Tuning an Antibody Fv Against a Bacterial HEPN Domain Protein

The target is a bacterial HEPN domain-containing protein, and the sequence used here may be a single domain of it. The site brings together several helical segments, their adjoining loops and the C-terminal tail.

Target sequence: MTARKLNWNRWMQDGDQFLKGATPKGVKSILGNTVRYNLLSMSLEGYIMAILDYHHNMPQNHTYSDLIYGLEEVMPIDETLKTRILKYENIQSICSLEKYHRSEPTDEDLVDLFGAIQEISKMAHETCIASI

Starting antibody Fv: VH: QITLKESGPTLVKPTQTLTLTCTFSGFSMSDENVVVSWIRQPPGKALEWLASISNADFKGNNPSLKSRLTVTKDTSKNQVVLTMTNMDPVDTATYYCARTQDTDEPGEDEIIWGQGTLVTVSS VL: DIQMTQSPSSLSTSVGDRVTITCRASQDIYNKLAWYQQKPGKAPKLLIYAASKLYSGVASRFSGSGSGTDFTFTISSLQPEDVATYFCQQYLRGPVTFGQGTKLEIK

Computed backbone of the complex, before any changes:
């Protein structure tokens, strides 16, 4: 029994829906930053998977690193944008021995990540929709 | 059997708005992984992509023409409609609609074109 | 936008000859290039995708090569039915763009 396959169109829908849910302004502030980070992570996955599905280069794993490295196999990505995205891959780690405190994304982290994902969204829409 | 057919005026005056309808059969905009696109080809010149719409209502317009183009779909009628404002004689071309359905197999994405309709923009 | 430039603009040669058409992209498009054949009054027909892969049902005398910015389309032995205009097209990113075409004729 094969795993269910997703198409670039459905991946794009996920990207847009999760990005909308995570909007830092104009969205009611009832979401905690952990939830917003998770929504942004799912949005990023959606957009990059749409590009990779369009180009038939589906990765096996969906970490930020796996997604970015898969993307680099099929198109250029600005090094600054790559660095911004990878910066946030493990932001919610709690493995620090500084004890008693947990890494939680700040509002500034989420605004920066949101902006980076908007650039990825533009790439995905231009790749998948602006085609025949 | 999948077919697409373009319909609309064949003669348009400068400044008028062109409305073209792509009517298709053999597939539906409710199917997965479907994109319907509009492409034009001026006589003796290169093809130019105009606009696309997916089954999920994702839309794209050629940036060089963005403010002039609107694409919509009516799934129940099996139609996709292109509207292009402020027509000029340089917009004289054959206008095609085409359907692409993405598959999991590389090289098996299927592109099926309509027959095209010549639109002349002249006083 | 990614500009595609083809050479030559027209070509006249004999049945059985090898035909070579080139296409240059204004920036790196990896292997995201397609070749189309278009006969007068008809919609384009896809021949090659991913720079070098033959589309289903296309004759083996057609081939493509290249990556990055420089691409080549070859007909190994020209047949009478190959008289057409040939276009390259990039599909790395939108807007997808086409070469201006090469009109191929038989002497």
């Amino acid at each position: 029994m094969t795993a269910r396959k997703l198409n670039w169109n459905r991946w794009m829908q996920d990207g847009d829906q999760f990005l909308k849910g995570a909007t830092p302004k104009g969205v009611k502030s009832i979401l905690g930053n952990t939830v917003r980070y998770n929504l942004l992570s799912m949005s990023l996955e959606g957009y990059i998977m749409a590009i990779l599905d369009y180009h038939h280069n589906m990765p096996q794993n969906h970490t930020y690193s796996d997604l970015i490295y898969g993307l680099e196999e099929v198109m250029p990505i600005d090094e600054t944008l790559k660095t911004r995205i990878l910066k946030y891959e493990n932001i919610q780690s709690i493995c620090s021995l500084e004890k008693y405190h947990r890494s939680e994304p700040t509002d500034e982290d989420l605004v920066d990540l949101f902006g980076a994902i908007q650039e990825i969204s533009k790439m995905a829409h231009e790749t998948c929709i602006a085609s025949i | 059997q999948i077919t697409l057919k373009e319909s609309g005026p064949t003669l348009v005056k400068p400044t008028q708005t062109l409305t073209l309808t792509c009517t298709f059969s053999g597939f539906s905009m409710s199917d997965e992984n479907v994109v319907v696109s509009w492409i034009r080809q001026p006589p003796g010149k290169a093809l130019e992509w105009l606009a696309s719409i997916s089954n999920a209502d994702f839309k794209g317009n050629n940036p060089s023409l963005k403010s002039r183009l609107t694409v919509t779909k009516d799934t129940s009628k099996n139609q996709v409609v292109l509207t292009m404002t402020n027509m000029d004689p340089v917009d004289t071309a054959t206008y095609y609609c085409a359907r692409t359905q993405d598959t999991d197999e590389p090289g098996e994405d299927e592109i099926i074109w309509g027959q095209g309709t010549l639109v002349t923009v002249s006083s | 936008d990614i500009q595609m430039t083809q050479s030559p603009s027209s070509l006249s040669t004999s049945v059985g000859d090898r035909v070579t058409i080139t296409c240059r992209a204004s920036q790196d498009i990896y292997n995201k290039l397609a070749w189309y054949q278009q006969k007068p009054g008809k919609a384009p027909k896809l021949l090659i995708y991913a720079a070098s892969k033959l589309y289903s049902g296309v004759a083996s005398r057609f081939s493509g090569s290249g990556s990055g910015t420089d691409f080549t389309f070859t007909i190994s032995s020209l047949q009478p039915e190959d008289v057409a205009t040939y276009f390259c097209q990039q599909y790395l990113r939108g807007p997808v763009t086409f070469g201006q075409g090469t009109k191929l004729e038989i002497k």

HC and LC mark the binder's heavy and light chains, each numbered sequentially. All structures and binding effects are computed rather than measured, and may be mistaken. Each design is made from the parent sequence, meaning the best design so far, and only an improvement replaces that parent.

The first design combines HC Lys59 to Ser with LC Leu92 to Thr, and is predicted to bind neither more strongly nor more weakly than the parent sequence. Lysine and serine both merely graze target Ile129. Threonine, like leucine, rests against target Met75 and makes a backbone hydrogen bond to target His55. Both positions keep their roles, which may explain the tie, and neither substitution is retained.

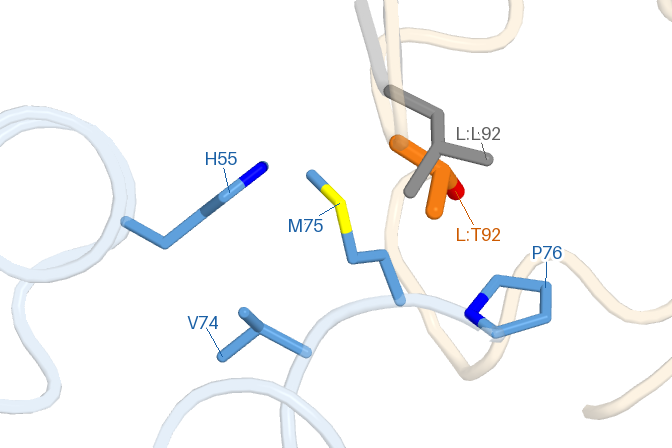
LC Leu92 to Thr is shown with the old side chain in gray, the new one in orange, and target His55, Val74, Met75 and Pro76 in blue. Throughout, dashed lines are the polar contacts of just the one model drawn; only those that persist from model to model count as bonds in the text.

Consider LC Tyr30 to Phe, which leaves predicted binding about the same. Either ring lies against the target stretch from Glu73 to Pro76, suggesting that the hydroxyl adds little. The parent sequence stands.

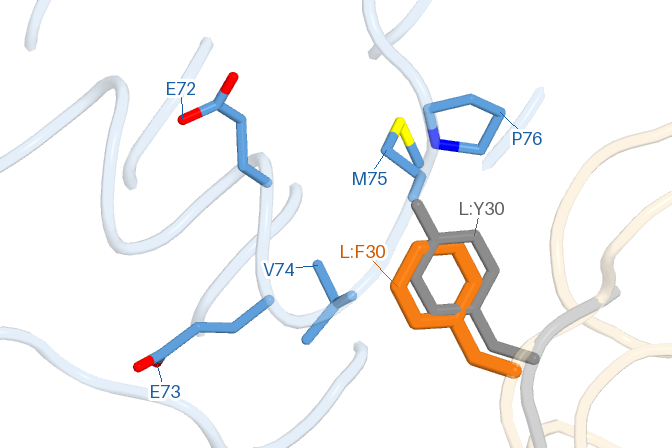
LC Tyr30 to Phe is shown beside target Glu72 through Pro76.

With HC Ser54 to Asn, the prediction is greatly reduced binding. The serine hydrogen-bonds to target Asn9. Asparagine can also form hydrogen bonds, but with a different reach and geometry. This design cannot be placed reliably on the target, so the cause of the loss is unknown, and serine stays.

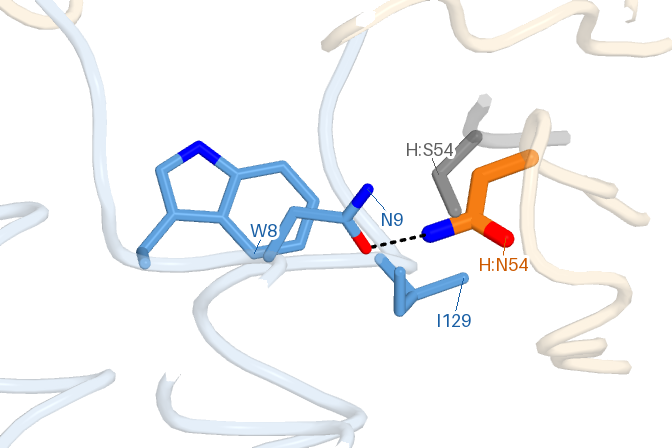
HC Ser54 to Asn is shown with target Trp8, Asn9 and Ile129.

The design carrying LC Gly94 to Val is predicted to outperform its parent. Glycine offers only a main-chain hydrogen bond to the backbone of target Glu126. Valine keeps that bond and adds side-chain packing against target Glu126, Ile129 and Ala130. Covering this largely nonpolar patch probably accounts for the gain, although contacts also rearrange elsewhere. This design becomes the parent sequence.

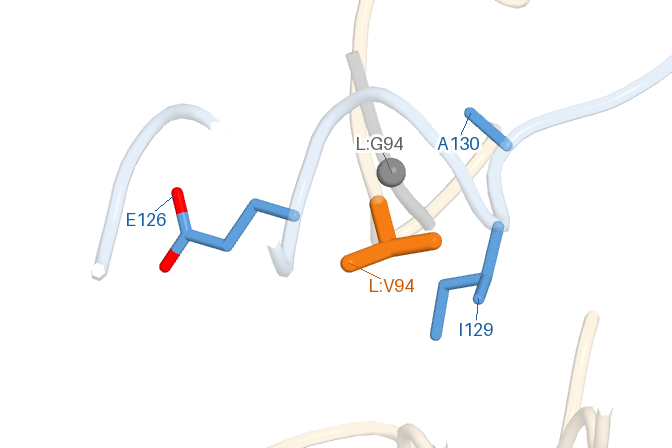
LC Gly94 to Val is shown with target Glu126, Ile129 and Ala130.

A design with HC Pro106 to Leu and LC Val94 to Ala is built from this parent, and is modelled as the weaker binder. The proline only brushes target His56, and leucine finds no lasting contact. Alanine keeps the backbone bond and packing with target Glu126 but no longer reaches Ile129 or Ala130. That lost packing is a plausible cause, though the two substitutions are not tested separately. Both are dropped.

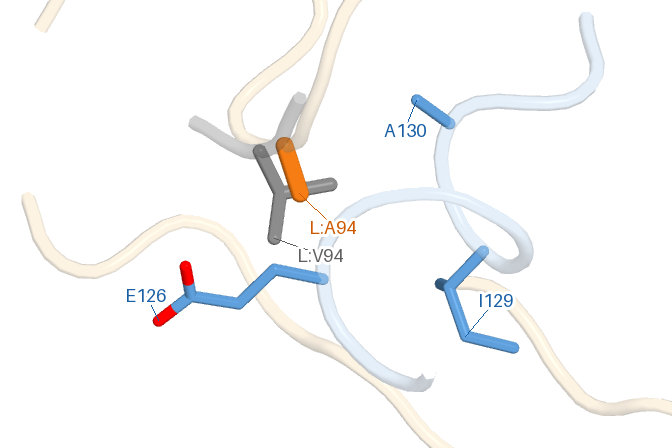
LC Val94 to Ala is shown with target Glu126, Ile129 and Ala130.

Now take HC Gly60 to Ala, which severely hurts predicted binding. The glycine makes only glancing contact with target Ile129, and the alanine design yields no dependable complex to inspect. Glycine fits tight spaces and backbone angles that other residues cannot, so it may be preserving the shape of CDR-H2. It remains in place.

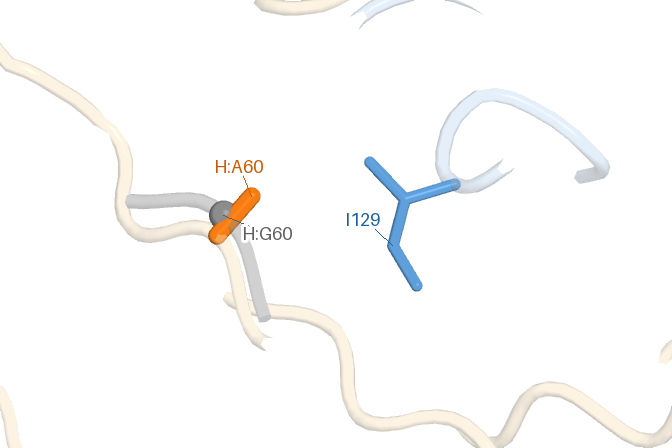
HC Gly60 to Ala is shown near target Ile129.

For HC Glu32 to Asp, the prediction is essentially unchanged binding. Glutamate scarcely reaches target Asn9, and the shorter aspartate has no consistent partner. The charge is conserved and there seems to be little contact to lose. The parent keeps glutamate.

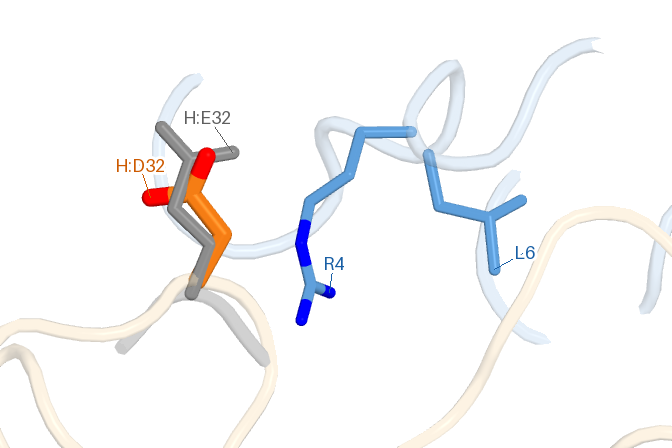
HC Glu32 to Asp is shown with target Arg4 and Leu6.

The design carrying HC Thr100 to Tyr is predicted to outperform its parent by a wide margin. Threonine, in CDR-H3, touches and hydrogen-bonds to target Ser131. Tyrosine gives up that bond but lies against both Ser131 and the target's terminal Ile132. Elsewhere, HC Val35 gains contact with target Ile129. A broad ring against the hydrophobic end of the tail appears to be worth more than the small polar contact it replaces. The substitution is carried forward.

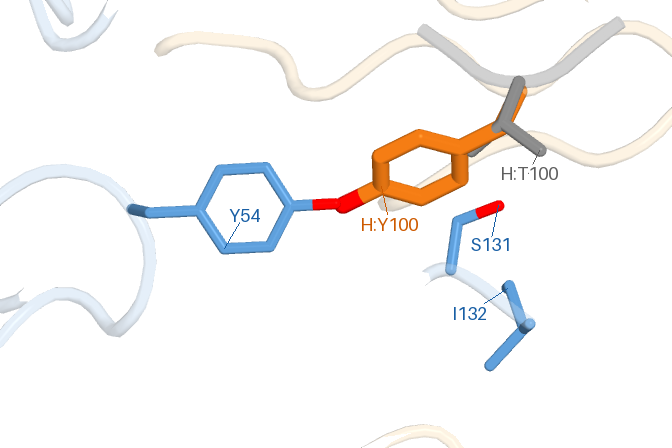
HC Thr100 to Tyr is shown with target Tyr54, Ser131 and Ile132.

Built from that parent, a design with HC Val35 to Ile and LC Tyr30 to Phe is computed to be the stronger binder. Isoleucine keeps valine's contacts with target Trp8 and Ile129 and, being one carbon larger, also reaches target Tyr54. Phenylalanine preserves the packing along target Glu73 to Pro76, but loses the hydrogen bonds that tyrosine makes in this parent to the backbone of target Glu72 and Met75. Because the LC substitution alone is neutral in the starting sequence, isoleucine is the likelier source of the gain, though it is not tested by itself. Both substitutions enter the parent sequence.

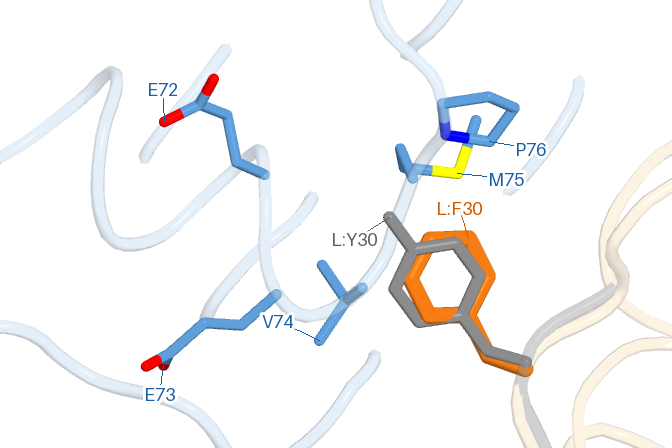
LC Tyr30 to Phe is shown along target Glu72 through Pro76.

Consider LC Tyr91 to Leu together with LC Leu92 to Val, a pairing that greatly hurts predicted binding. In the parent, this part of CDR-L3 bridges separate stretches of the target. The tyrosine meets target Ser131 and Ile132, while the leucine touches target Met75 and hydrogen-bonds through its backbone to target Thr127. The smaller replacements only skim the surface, which probably undoes the bridge. This design alone cannot divide the loss between them, and neither is kept.

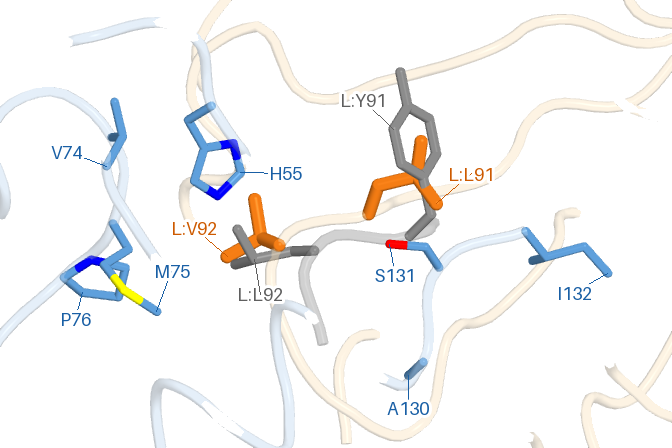
LC Tyr91 to Leu and LC Leu92 to Val are shown with target His55, Val74 through Pro76, and Ala130 through Ile132.

With HC Phe58 to Val, the prediction is little change in binding. The CDR-H2 ring spreads across target Asn9, Met12, Gln13 and His125, whereas valine settles against target Ile129. The contacts do not explain why giving up so much packing has no clear cost. Phenylalanine stays.

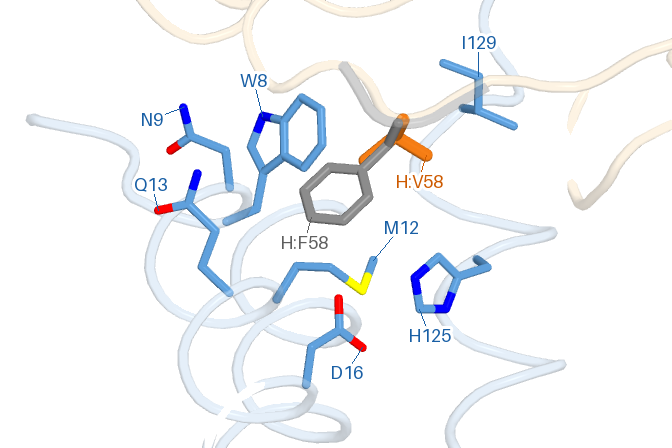
HC Phe58 to Val is shown with target residues including Asn9, Met12, Gln13, His125 and Ile129.

The design carrying HC Ile35 to Pro and HC Asp104 to Gly is predicted to fall far short of its parent. Proline still touches target Trp8 and Ile129 but loses target Tyr54, and the binder shifts on the site. The aspartate lightly brushes target Lys5 and Leu6, while glycine holds no stable contact. Proline may distort the backbone and glycine may loosen CDR-H3, so either could contribute. Both are discarded.

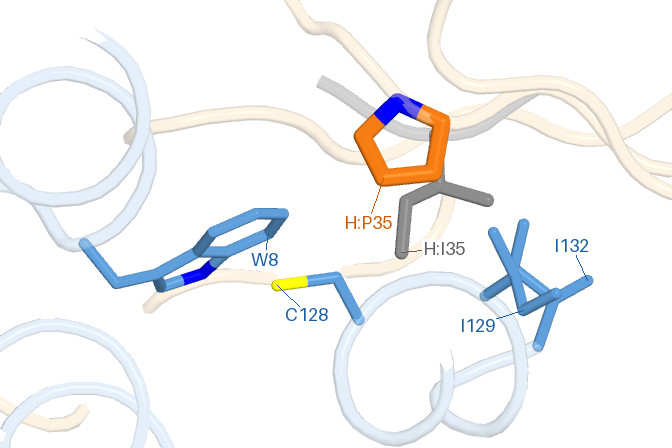
HC Ile35 to Pro is shown with target Trp8, Cys128, Ile129 and Ile132, with the old binder superimposed on the new pose.

A design with HC Phe58 to Tyr is built from the same parent, and its expected binding is neither stronger nor weaker. The ring still meets target Met12, Gln13 and His125, and hydrogen bonds form to target Asp16 and the backbone of Gln13. Such bonds may do little more than replace bonds to water. The parent is unchanged.

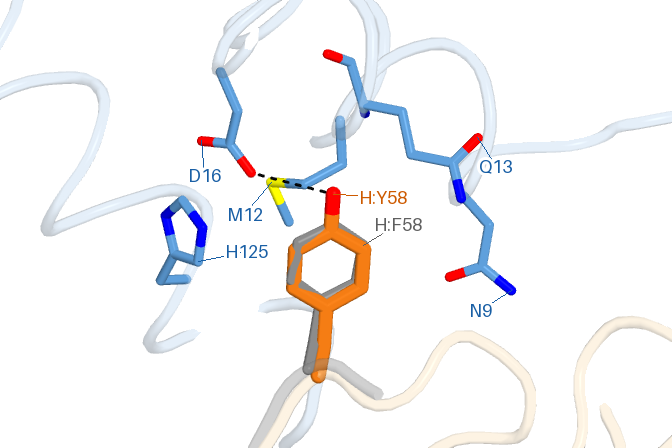
HC Phe58 to Tyr is shown with target Asn9, Met12, Gln13, Asp16 and His125.

Now take HC Ser54 to Tyr, which makes no clear difference to predicted binding. In this parent, serine only grazes target Asn9 and Ile129. Tyrosine lies against target Leu6, Trp8 and Asn9, but HC Ile35 loses target Trp8, and HC Ala56 and Phe58 lose target Asn9. Gains and losses may cancel, and serine is retained. Since so large a ring is tolerated, bulk alone is unlikely to explain the asparagine result, although the parents differ.

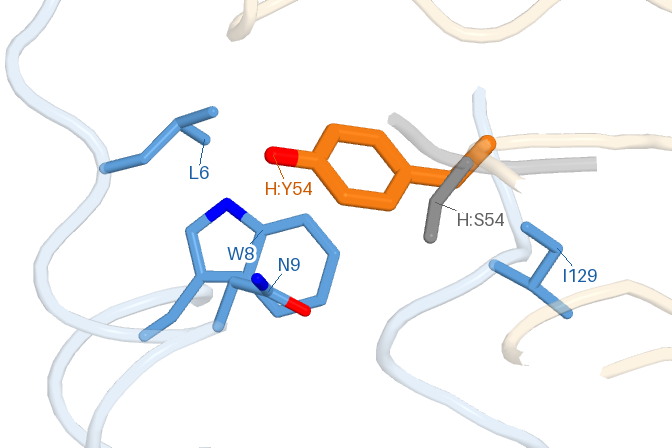
HC Ser54 to Tyr is shown with target Leu6, Trp8, Asn9 and Ile129.

For HC Phe58 to His, the prediction is about the same binding. Histidine gives up target Asn9, Met12 and Gln13, rests against target His125 and Ile129, and hydrogen-bonds to the His125 backbone. With valine and tyrosine also accepted, this position seems able to use several neighbouring surfaces about equally well. The substitution is not adopted.

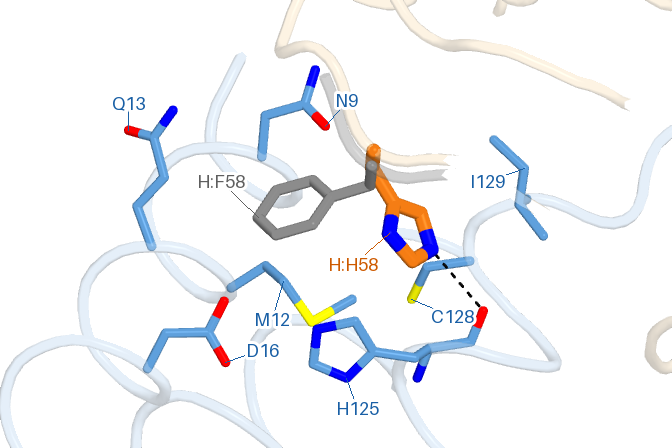
HC Phe58 to His is shown with target residues including Met12, Gln13, His125, Cys128 and Ile129.

The design carrying LC Tyr91 to Leu alone is predicted to underperform its parent. Leucine keeps contact with target Ser131 but not Ile132. HC Tyr100 also loses target Ile132, and LC Gln89 loses its bond to the backbone of target Ser131, suggesting that the LC ring helps seat the tail between the chains. The loss is smaller than with LC Leu92 to Val included, so that substitution probably adds a cost of its own. Tyrosine stays.

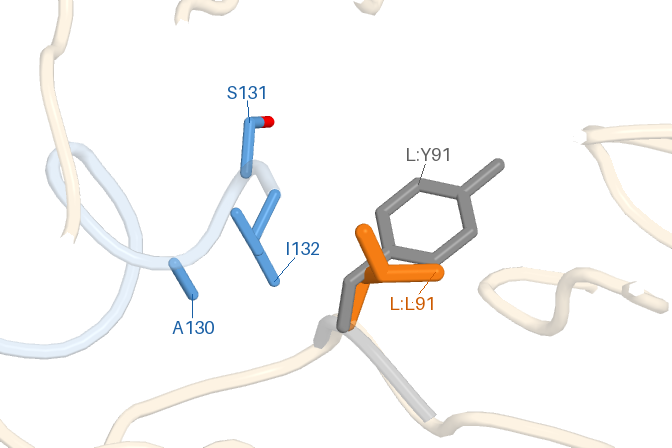
LC Tyr91 to Leu is shown with target Ala130, Ser131 and Ile132.

The best design of the series carries HC Val35 to Ile, HC Thr100 to Tyr, LC Tyr30 to Phe and LC Gly94 to Val. It is predicted to bind far better than the start, and its interface is modelled with confidence.

Best design: VH: QITLKESGPTLVKPTQTLTLTCTFSGFSMSDENVIVSWIRQPPGKALEWLASISNADFKGNNPSLKSRLTVTKDTSKNQVVLTMTNMDPVDTATYYCARYQDTDEPGEDEIIWGQGTLVTVSS VL: DIQMTQSPSSLSTSVGDRVTITCRASQDIFNKLAWYQQKPGKAPKLLIYAASKLYSGVASRFSGSGSGTDFTFTISSLQPEDVATYFCQQYLRVPVTFGQGTKLEIK

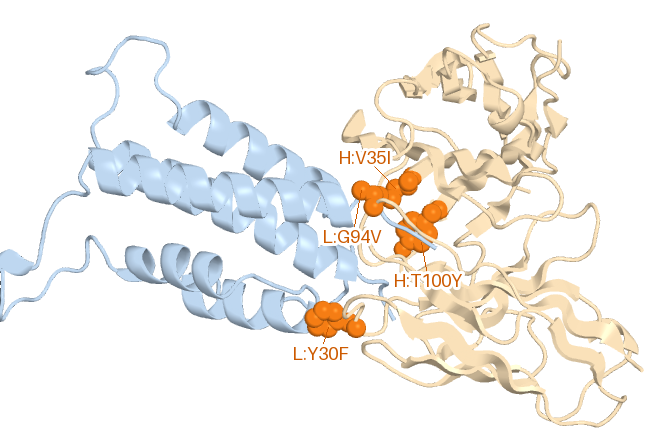
The whole complex is shown with the target in pale blue, the binder in pale orange, and side chains that differ from the start as orange spheres.

For this target, the predictions chiefly favor nonpolar and aromatic packing around its C-terminal residues, Ile129 to Ile132. They favor tyrosines at HC 100 and LC 91 against the end of the tail, and valine at LC 94 to cover target Ile129 and Ala130 while its backbone bonds to target Glu126. Isoleucine at HC 35 probably helps by spanning target Trp8, Tyr54 and Ile129. Beside target Met75, either phenylalanine or tyrosine serves at LC 30, and LC 92 appears to need a residue that maintains contact, as leucine does and threonine does in the starting background. HC 58 accepts varied side chains, and added hydrogen bonds there bring no predicted benefit.

The predictions disfavor asparagine at HC 54, alanine in place of HC Gly60, and leucine at LC 91, especially with valine at LC 92. They also disfavor pairing HC Pro35 with HC Gly104, or LC Ala94 with HC Leu106.